Editing a nanobody against a Halobaculum output domain protein

The starting design is a nanobody of 125 residues that sits across a helix and a neighbouring strand of its target, a halobacterial output domain-containing protein from Halobaculum. All structures and binding effects here come from computation, and none has been measured in a laboratory.

Target sequence: MPPEIVHEIVTTIADRNGVQPDQLEPPLAAVVDPDALTTVLRDTSGYVTFEYNGYIVTVGDDGTVTVE

Starting nanobody: EVQLVESGGGLVQPGGSLRLSCAASGFTVSDYDMAWFRQAPGKEREGVSGIISGSGLLYYADSVKGRFTISSDNAKNTVYLQMNSLRPEDTAVYYCARADNPLDNPWDPSEWDYWGKGTLVTVSS

Folding the sequences together gives this model.
């Protein structure tokens, strides 16, 4: 997973939860394998979704991050 | 013995919905990467949606964005594909697949090791 996508997910959710990014538990890498995410999004017109900290995270193949 | 049995296909009008089921036996679905593929007449088999084991990461082709939802029920050892707002271009035989090894390209059918026989979905007015 590109570092900017990880940063956006973590900072968005930390902000919504009222904590610092390093205070999120569990770490994002424990929930989603960054290599699997890269593999699915490589050379495709697809998107991925997963749950993190009670939010539904969607990452598009253009790098767009949505947190709901 | 590993088996994947798809069901739930049928004839539906545009805008309609269907729910496909992939009943698995001989293994636990949550232990493996699972996916739905489809093949329209005269076309190559294409990936639709999948679940990556361990993380539970869900992925979808852009062509089905906002219309299809993949899920699983581990108690029933079954993977589902909920298909809403169906279009004529969704007409295809839908296949359930299992991969034994880590995927380099989950959209490539050759990386998937076990396949069901498919269930036909026809979207026509």
């Amino acid at each position: 997973m590109p570092p900017e996508i990880v940063h956006e997910i973590v900072t968005t959710i930390a902000d919504r939860n009222g904590v610092q990014p390093d205070q999120l538990e569990p770490p994002l890498a424990a929930v989603v394998d960054p290599d699997a995410l890269t593999t699915v999004l490589r050379d495709t017109s697809g998107y991925v979704t997963f749950e993190y900290n009670g939010y539904i995270v969607t990452v598009g193949d253009d790098g767009t991050v949505t947190v709901e | 013995e590993v088996q994947l049995v798809e069901s739930g296909g049928g004839l539906v009008q545009p805008g309609g919905s269907l729910r496909l089921s992939c009943a698995a036996s001989g293994f636990t679905v949550s232990d493996y990467d699972m996916a739905w593929f489809r093949q329209a007449p005269g076309k190559e088999r294409e990936g639709v949606s999948g679940i990556i084991s361990g993380s539970g990461l869900l992925y979808y082709a852009d062509s089905v964005k906002g219309r299809f939802t993949i899920s699983s029920d581990n108690a029933k050892n079954t993977v589902y594909l909920q298909m809403n707002s169906l279009r004529p271009e969704d007409t295809a035989v839908y296949y359930c697949a299992r991969a034994d090894n880590p995927l380099d390209n989950p959209w490539d059918p050759s990386e998937w090791d076990y396949w069901g026989k498919g269930t036909l979905v026809t979207v026509s007015s």

Residues are numbered sequentially along each chain, without an antibody numbering scheme. The nanobody's Leu58 and Tyr60 pair backbone to backbone with Thr49 and Tyr47 of the target strand, and its Asp62 does the same with the target's Ser45. From CDR2, Ile52, Leu57 and Tyr59 cover a hydrophobic patch made of the target's Val32, Leu37, Val40 and Val48. From CDR3, Pro106 and Trp107 meet the target helix around Val40. Each variant edits the nanobody and is compared with the parent sequence, the best design up to that point.

1. With Ser55Thr, Leu57Lys and Tyr59Phe, the modelled interface deteriorates. No reliable pose emerges, so the new contacts are unknown. Leu57 rests on the target's Val32, Leu37 and Val48, and burying a charged lysine there is probably costly, though the other edits may contribute.

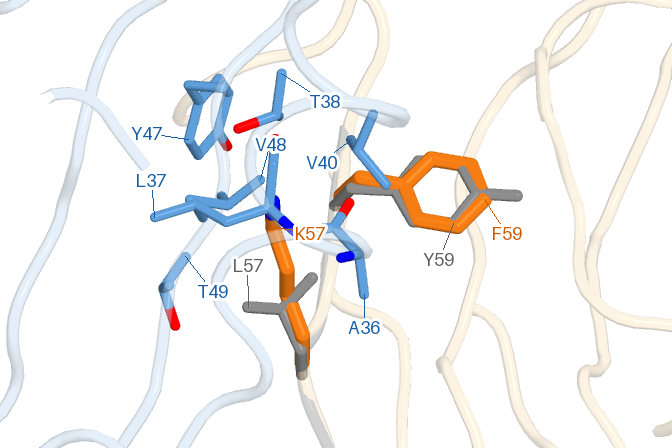
Leu57Lys and Tyr59Phe, laid onto the parent's pose near the target's Leu37, Val40 and Val48, with old side chains gray, new ones orange and target residues blue. Here and below, any dashes link polar atoms that lie close in one sampled model; some don't hold up in repeat predictions, and the text doesn't count them.

2. Leu57Ser with Leu103Ile is disfavored by the calculation. Again the placement is uncertain. Leu103 only grazes the target's Thr39, so suspicion falls on position 57, where a small polar serine would leave the hydrophobic patch poorly covered.

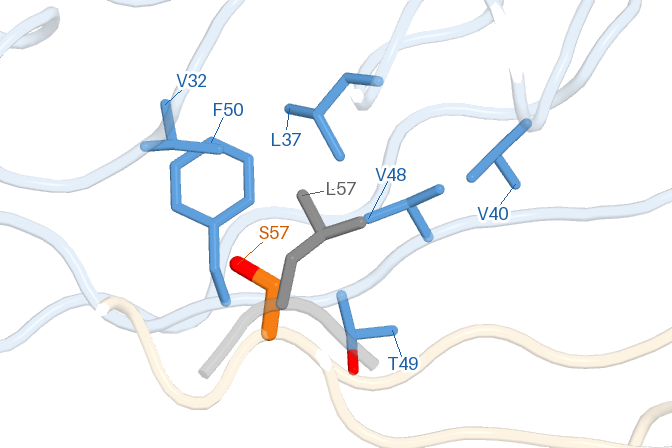
Leu57Ser beside the target's Val32, Leu37 and Val48.

3. The combination of Leu57Ala, Leu58Val and Tyr59Lys is expected to reduce affinity. It too yields no dependable pose. Alanine removes most of the side chain at 57, while lysine brings a charge to where Tyr59 lies on the target's Val40 and Val48. Either could be responsible.

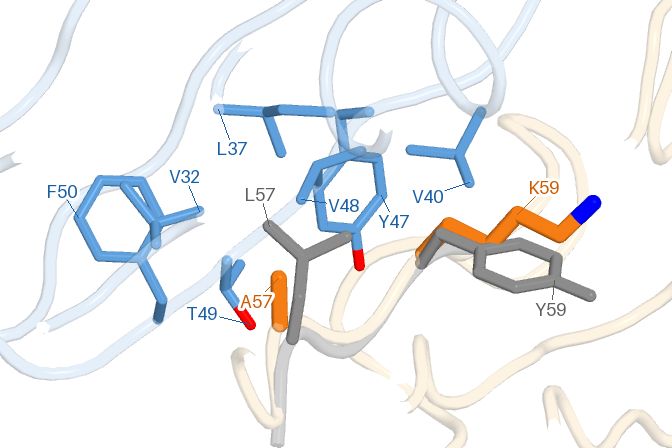
Leu57Ala and Tyr59Lys near the target's Leu37, Val40 and Val48.

4. Ser55Tyr and Leu58Val leave the modelled interface about as good as before. Where serine barely reaches the target, Tyr55 packs against its Asp33 and hydrogen bonds to it, but the nanobody's Tyr60 loses its packing on the target's Thr49. Val58 keeps the strand pairing, a backbone bond that does not require leucine. The starting design remains the parent sequence.

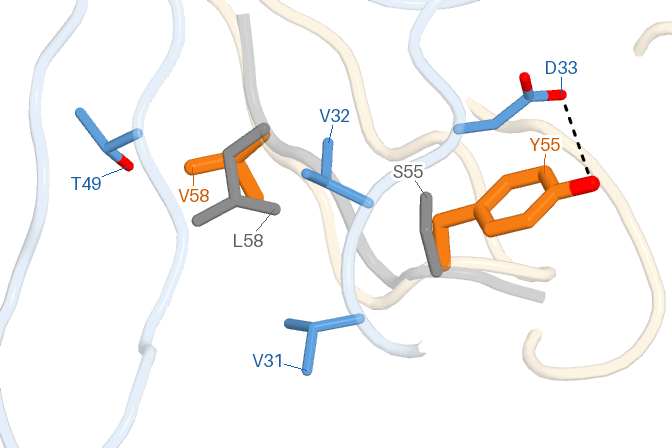
Ser55Tyr and Leu58Val with the target's Asp33 and Thr49.

5. Ser55Glu, on its own, improves the modelled interface. The longer side chain hydrogen bonds to the backbone of the target's Asp33 and packs on Ala36 in the target helix. These gains apparently outweigh having two negative charges close together. Glu55 is carried forward.

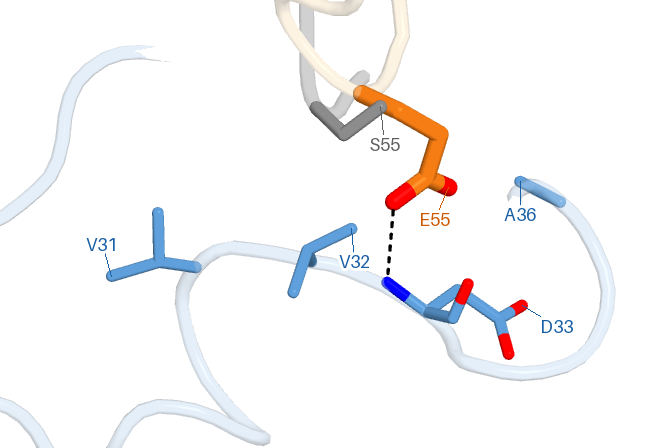
Ser55Glu beside the target's Asp33 and Ala36.

6. The calculation is indifferent to Gly56Asn, Asp104Leu and Trp107Val together. Position 56 stays at the fringe, and Leu104 loses the backbone hydrogen bond that aspartate makes with the target's Arg42. Val107 gives up tryptophan's bond to the target's Val40 backbone and rests on Thr44 instead. The large ring seems dispensable, but these edits are not kept.

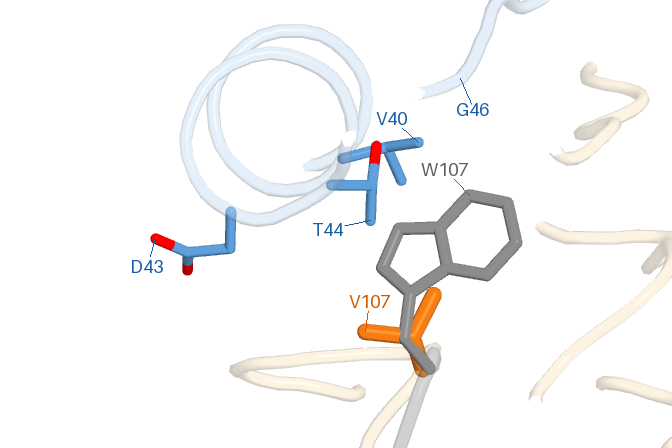
Trp107Val near the target's Val40, Asp43, Thr44 and Gly46.

7. Leu58Met with Tyr59Trp is expected to enhance affinity. Met58 preserves the backbone bond to the target's Thr49. Trp59 lies on the target's Val40 but no longer on Val48, and the nanobody's Glu55 slips off the target's Ala36. The contacts do not explain the gain. Both edits enter the parent sequence.

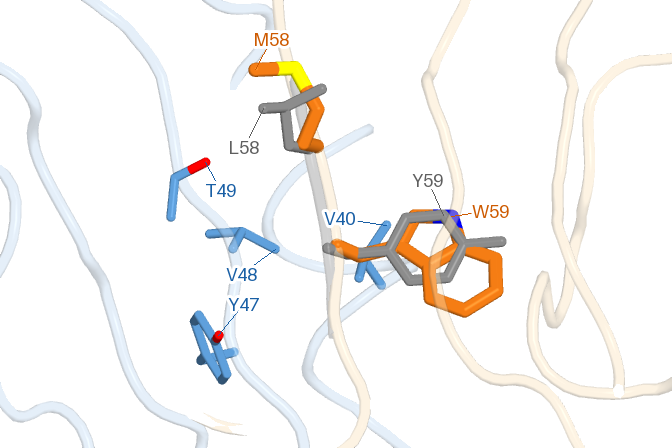
Leu58Met and Tyr59Trp with the target's Val40, Val48 and Thr49.

8. Gly56Tyr and Trp59Leu bring no clear change in predicted affinity. Leucine covers the target's Val40 as tryptophan does, and Tyr56 only brushes the surface. The nanobody's Trp107 gains a hydrogen bond to the target's Ser45 backbone, while its Glu55 and Asp62 lose theirs to the target's Asp33 and Ser45. The parent sequence stands.

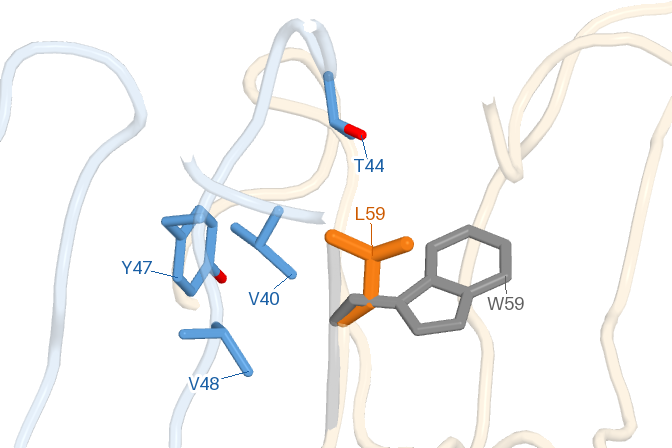
Trp59Leu near the target's Val40 and Val48.

9. Trp59Tyr, Leu103Tyr and Trp107Gly are together favored by the calculation. The restored Tyr59 extends from the target's Val40 to Thr44, Gly46 and Val48. Gly107 makes no lasting contact, and removing its ring may free room around the target's Thr44 and Gly46. Tyr103, unlike the leucine, lies along the target's Asp33, Ala36 and Thr39 and hydrogen bonds to Asp33. The nanobody's Asn105 also gains a bond to the target's Arg42 backbone. This variant cannot apportion the credit, and all three edits are kept.

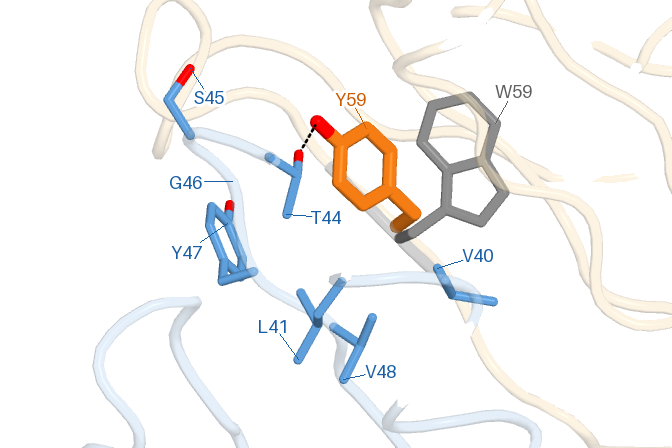
Trp59Tyr among the target's Val40, Thr44, Gly46 and Val48.

10. Under Tyr103Leu and Asn105Arg, the modelled interface deteriorates. Leu103 loses the hydrogen bond to the target's Asp33 and only skims Thr39. Arg105 trades asparagine's bond to the target's Arg42 backbone for packing on Asp43, without a salt bridge. The nanobody's Asp62 also parts from the target's Ser45.

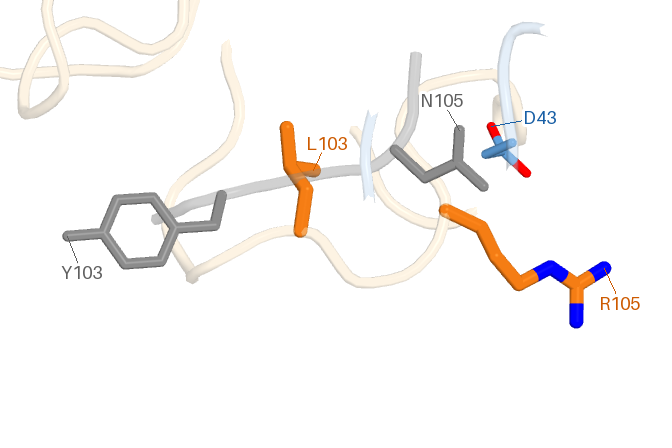
Tyr103Leu and Asn105Arg near the target's Asp43, with the parent laid onto the variant's pose.

11. Asn105Arg alone is expected to enhance affinity. Arginine now forms a salt bridge with the target's Asp43 and packs on Thr39 and Arg42, which seems to repay the nearness of Arg42's positive charge. This variant differs from the previous one only in retaining Tyr103, so that setback traces to losing the tyrosine. Arg105 joins the parent sequence.

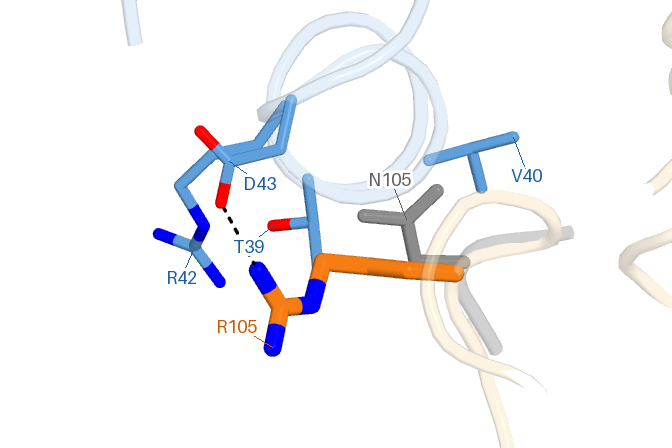
Asn105Arg with the target's Thr39, Arg42 and Asp43.

12. The calculation disfavors Leu57Ile with Tyr103Leu. Isoleucine keeps most of leucine's hydrophobic contacts but misses the target's Phe50. Leu103 again fails to reach the target's Asp33, and the nanobody's Tyr59 loses hold of the target's Leu41, Gly46 and Val48. Since Tyr103Leu is already known to be costly in these models, isoleucine cannot be judged separately.

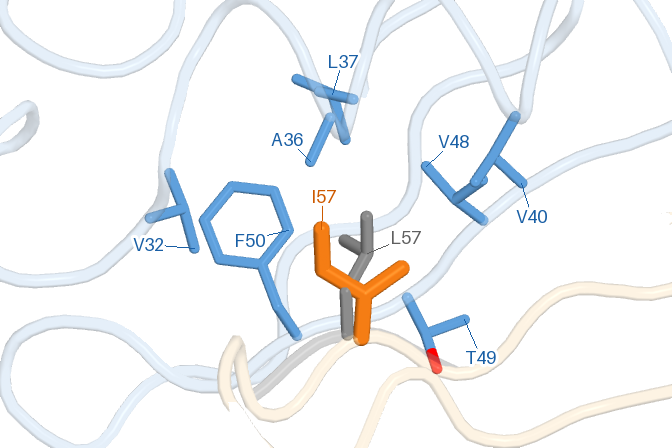
Leu57Ile near the target's Val32, Leu37, Val48 and Phe50.

13. With Leu57His, Tyr103Arg and Pro106Leu, the modelled interface deteriorates sharply. The nanobody cannot be placed with confidence. A polar ring replaces leucine on the hydrophobic patch, the tyrosine along the target helix is gone, and a bulkier residue replaces proline next to the target's Val40. Any of these may contribute.

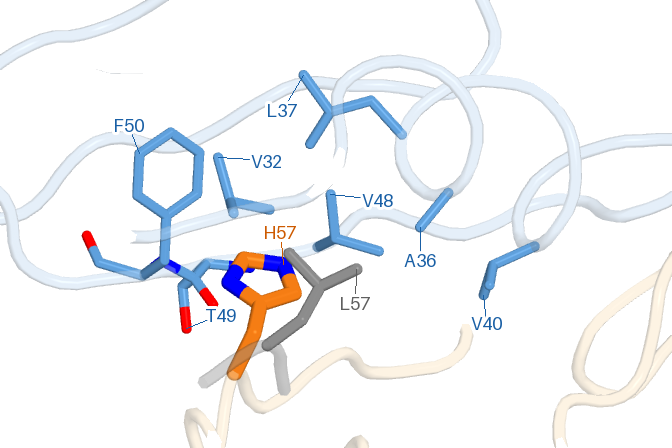
Leu57His, laid onto the parent's pose near the target's Val32, Leu37 and Val48.

14. Gly56Asp, Leu57Val and Arg105Lys are expected to reduce affinity. Asp56 remains peripheral. The shorter Val57 no longer reaches the target's Ala36 or Phe50, and Lys105 touches the target's Asp43 without forming the salt bridge. Both thinner packing and the lost charge pair are plausible causes.

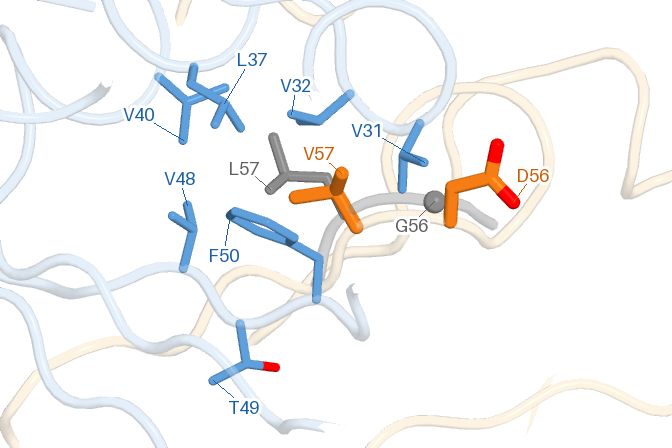
Gly56Asp and Leu57Val near the target's Val32, Leu37, Val48 and Phe50.

15. Leu57Met with Pro102Lys improves the modelled interface. Methionine keeps the target's Ala36, Leu37 and Val48, and exchanges Val32 and Phe50 for Val40. A long, flexible, nonpolar chain may fit this patch well. Position 102 has no stable target contact before or after, but it could affect the shape of CDR3, so the credit remains undivided. Both edits are carried forward.

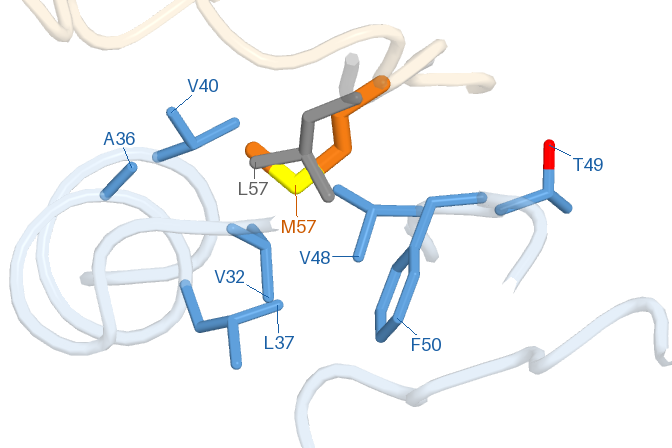
Leu57Met among the target's Ala36, Leu37, Val40 and Val48.

16. Ala99Ser leaves predicted affinity essentially unchanged. Neither side chain at this CDR3 position engages the target, so the added hydroxyl has no partner there. The parent sequence keeps alanine.

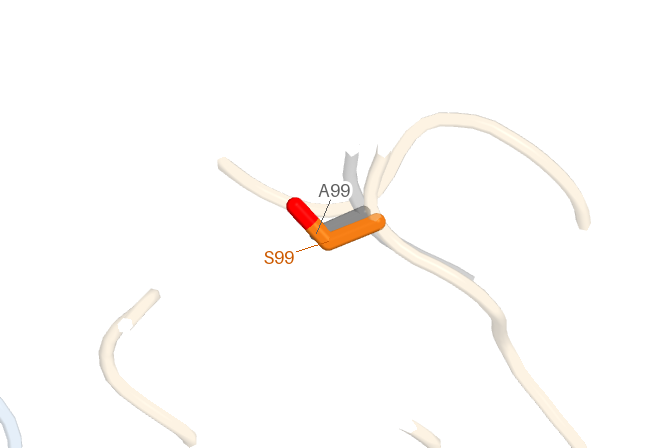
Ala99Ser, with no target residue close enough to be drawn.

17. The nanobody edits Asp33Asn, Asp104Thr and Pro106Ala are favored by the calculation. Proline packs on the target's Val40 but has no backbone NH to donate. Alanine has one, and Ala106 forms a backbone hydrogen bond with Val40. The nanobody's Tyr103 adds packing on the target's Asp35, while its Met57 leaves the target's Val40. Asn33, in CDR1, makes no steady contact and Thr104 very little, though removing two negative charges may help against an acidic target. No edit is isolated, and all three are kept.

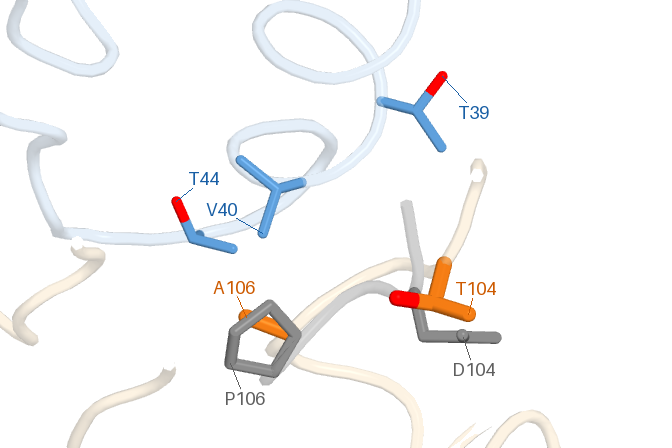
Asp104Thr and Pro106Ala beside the target's Thr39 and Val40.

18. Tyr59Trp, now by itself, is expected to reduce affinity. Tyrosine spans the target's Val40, Leu41, Thr44, Gly46 and Val48, whereas tryptophan retains only Val40. The larger ring seems to fit less well between helix and strand. The gain in variant 7 may therefore have come from Met58, or depended on the different CDR3 then present. Tyr59 stays.

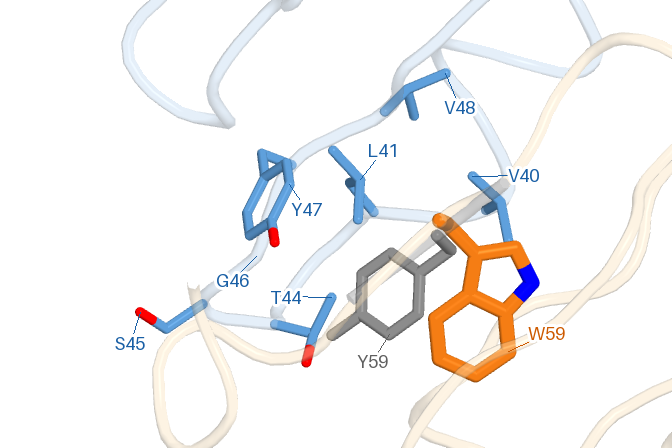
Tyr59Trp among the target's Val40, Leu41, Thr44, Gly46 and Val48.

The best design overall is variant 17, which the calculation favors over the start by a wide margin and whose interface is confidently predicted. It carries Asp33Asn, Ser55Glu, Leu57Met, Leu58Met, Pro102Lys, Leu103Tyr, Asp104Thr, Asn105Arg, Pro106Ala and Trp107Gly.

Final nanobody: EVQLVESGGGLVQPGGSLRLSCAASGFTVSDYNMAWFRQAPGKEREGVSGIISGEGMMYYADSVKGRFTISSDNAKNTVYLQMNSLRPEDTAVYYCARADNKYTRAGDPSEWDYWGKGTLVTVSS

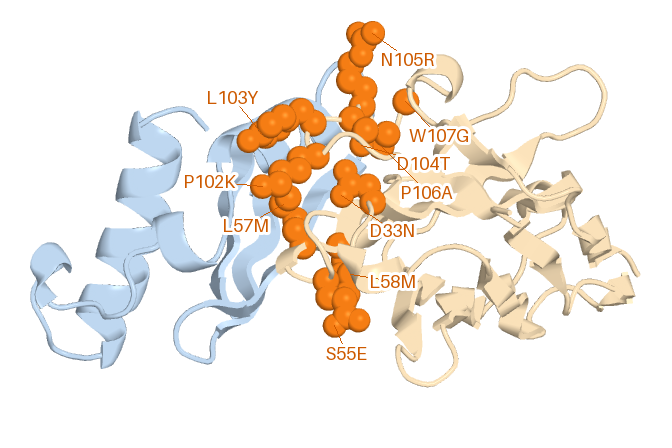
The whole final complex, with the target pale blue, the nanobody pale orange and side chains that differ from the start as orange spheres.

For this target, the predictions favor a binder that pairs its backbone with Ser45, Tyr47 and Thr49, here through nanobody positions 62, 60 and 58, and fills the hydrophobic patch beside them. That filling comes from Ile52, a long nonpolar residue such as methionine or leucine at 57, and tyrosine at 59. Along the target helix, they favor tyrosine at 103 to reach the target's Asp33, arginine at 105 to pair with its Asp43, and a free backbone NH at 106 for its Val40. Glutamate at 55 helps when introduced, although it is not among the final design's main contacts, and position 107 needs no large side chain.

The predictions argue against small, polar or charged residues at 57, with the caution that these are only tried alongside other edits, as is the unsuccessful lysine at 105. More directly, once the CDR3 contacts are in place, they disfavor giving up Tyr103 for leucine or enlarging Tyr59 to tryptophan.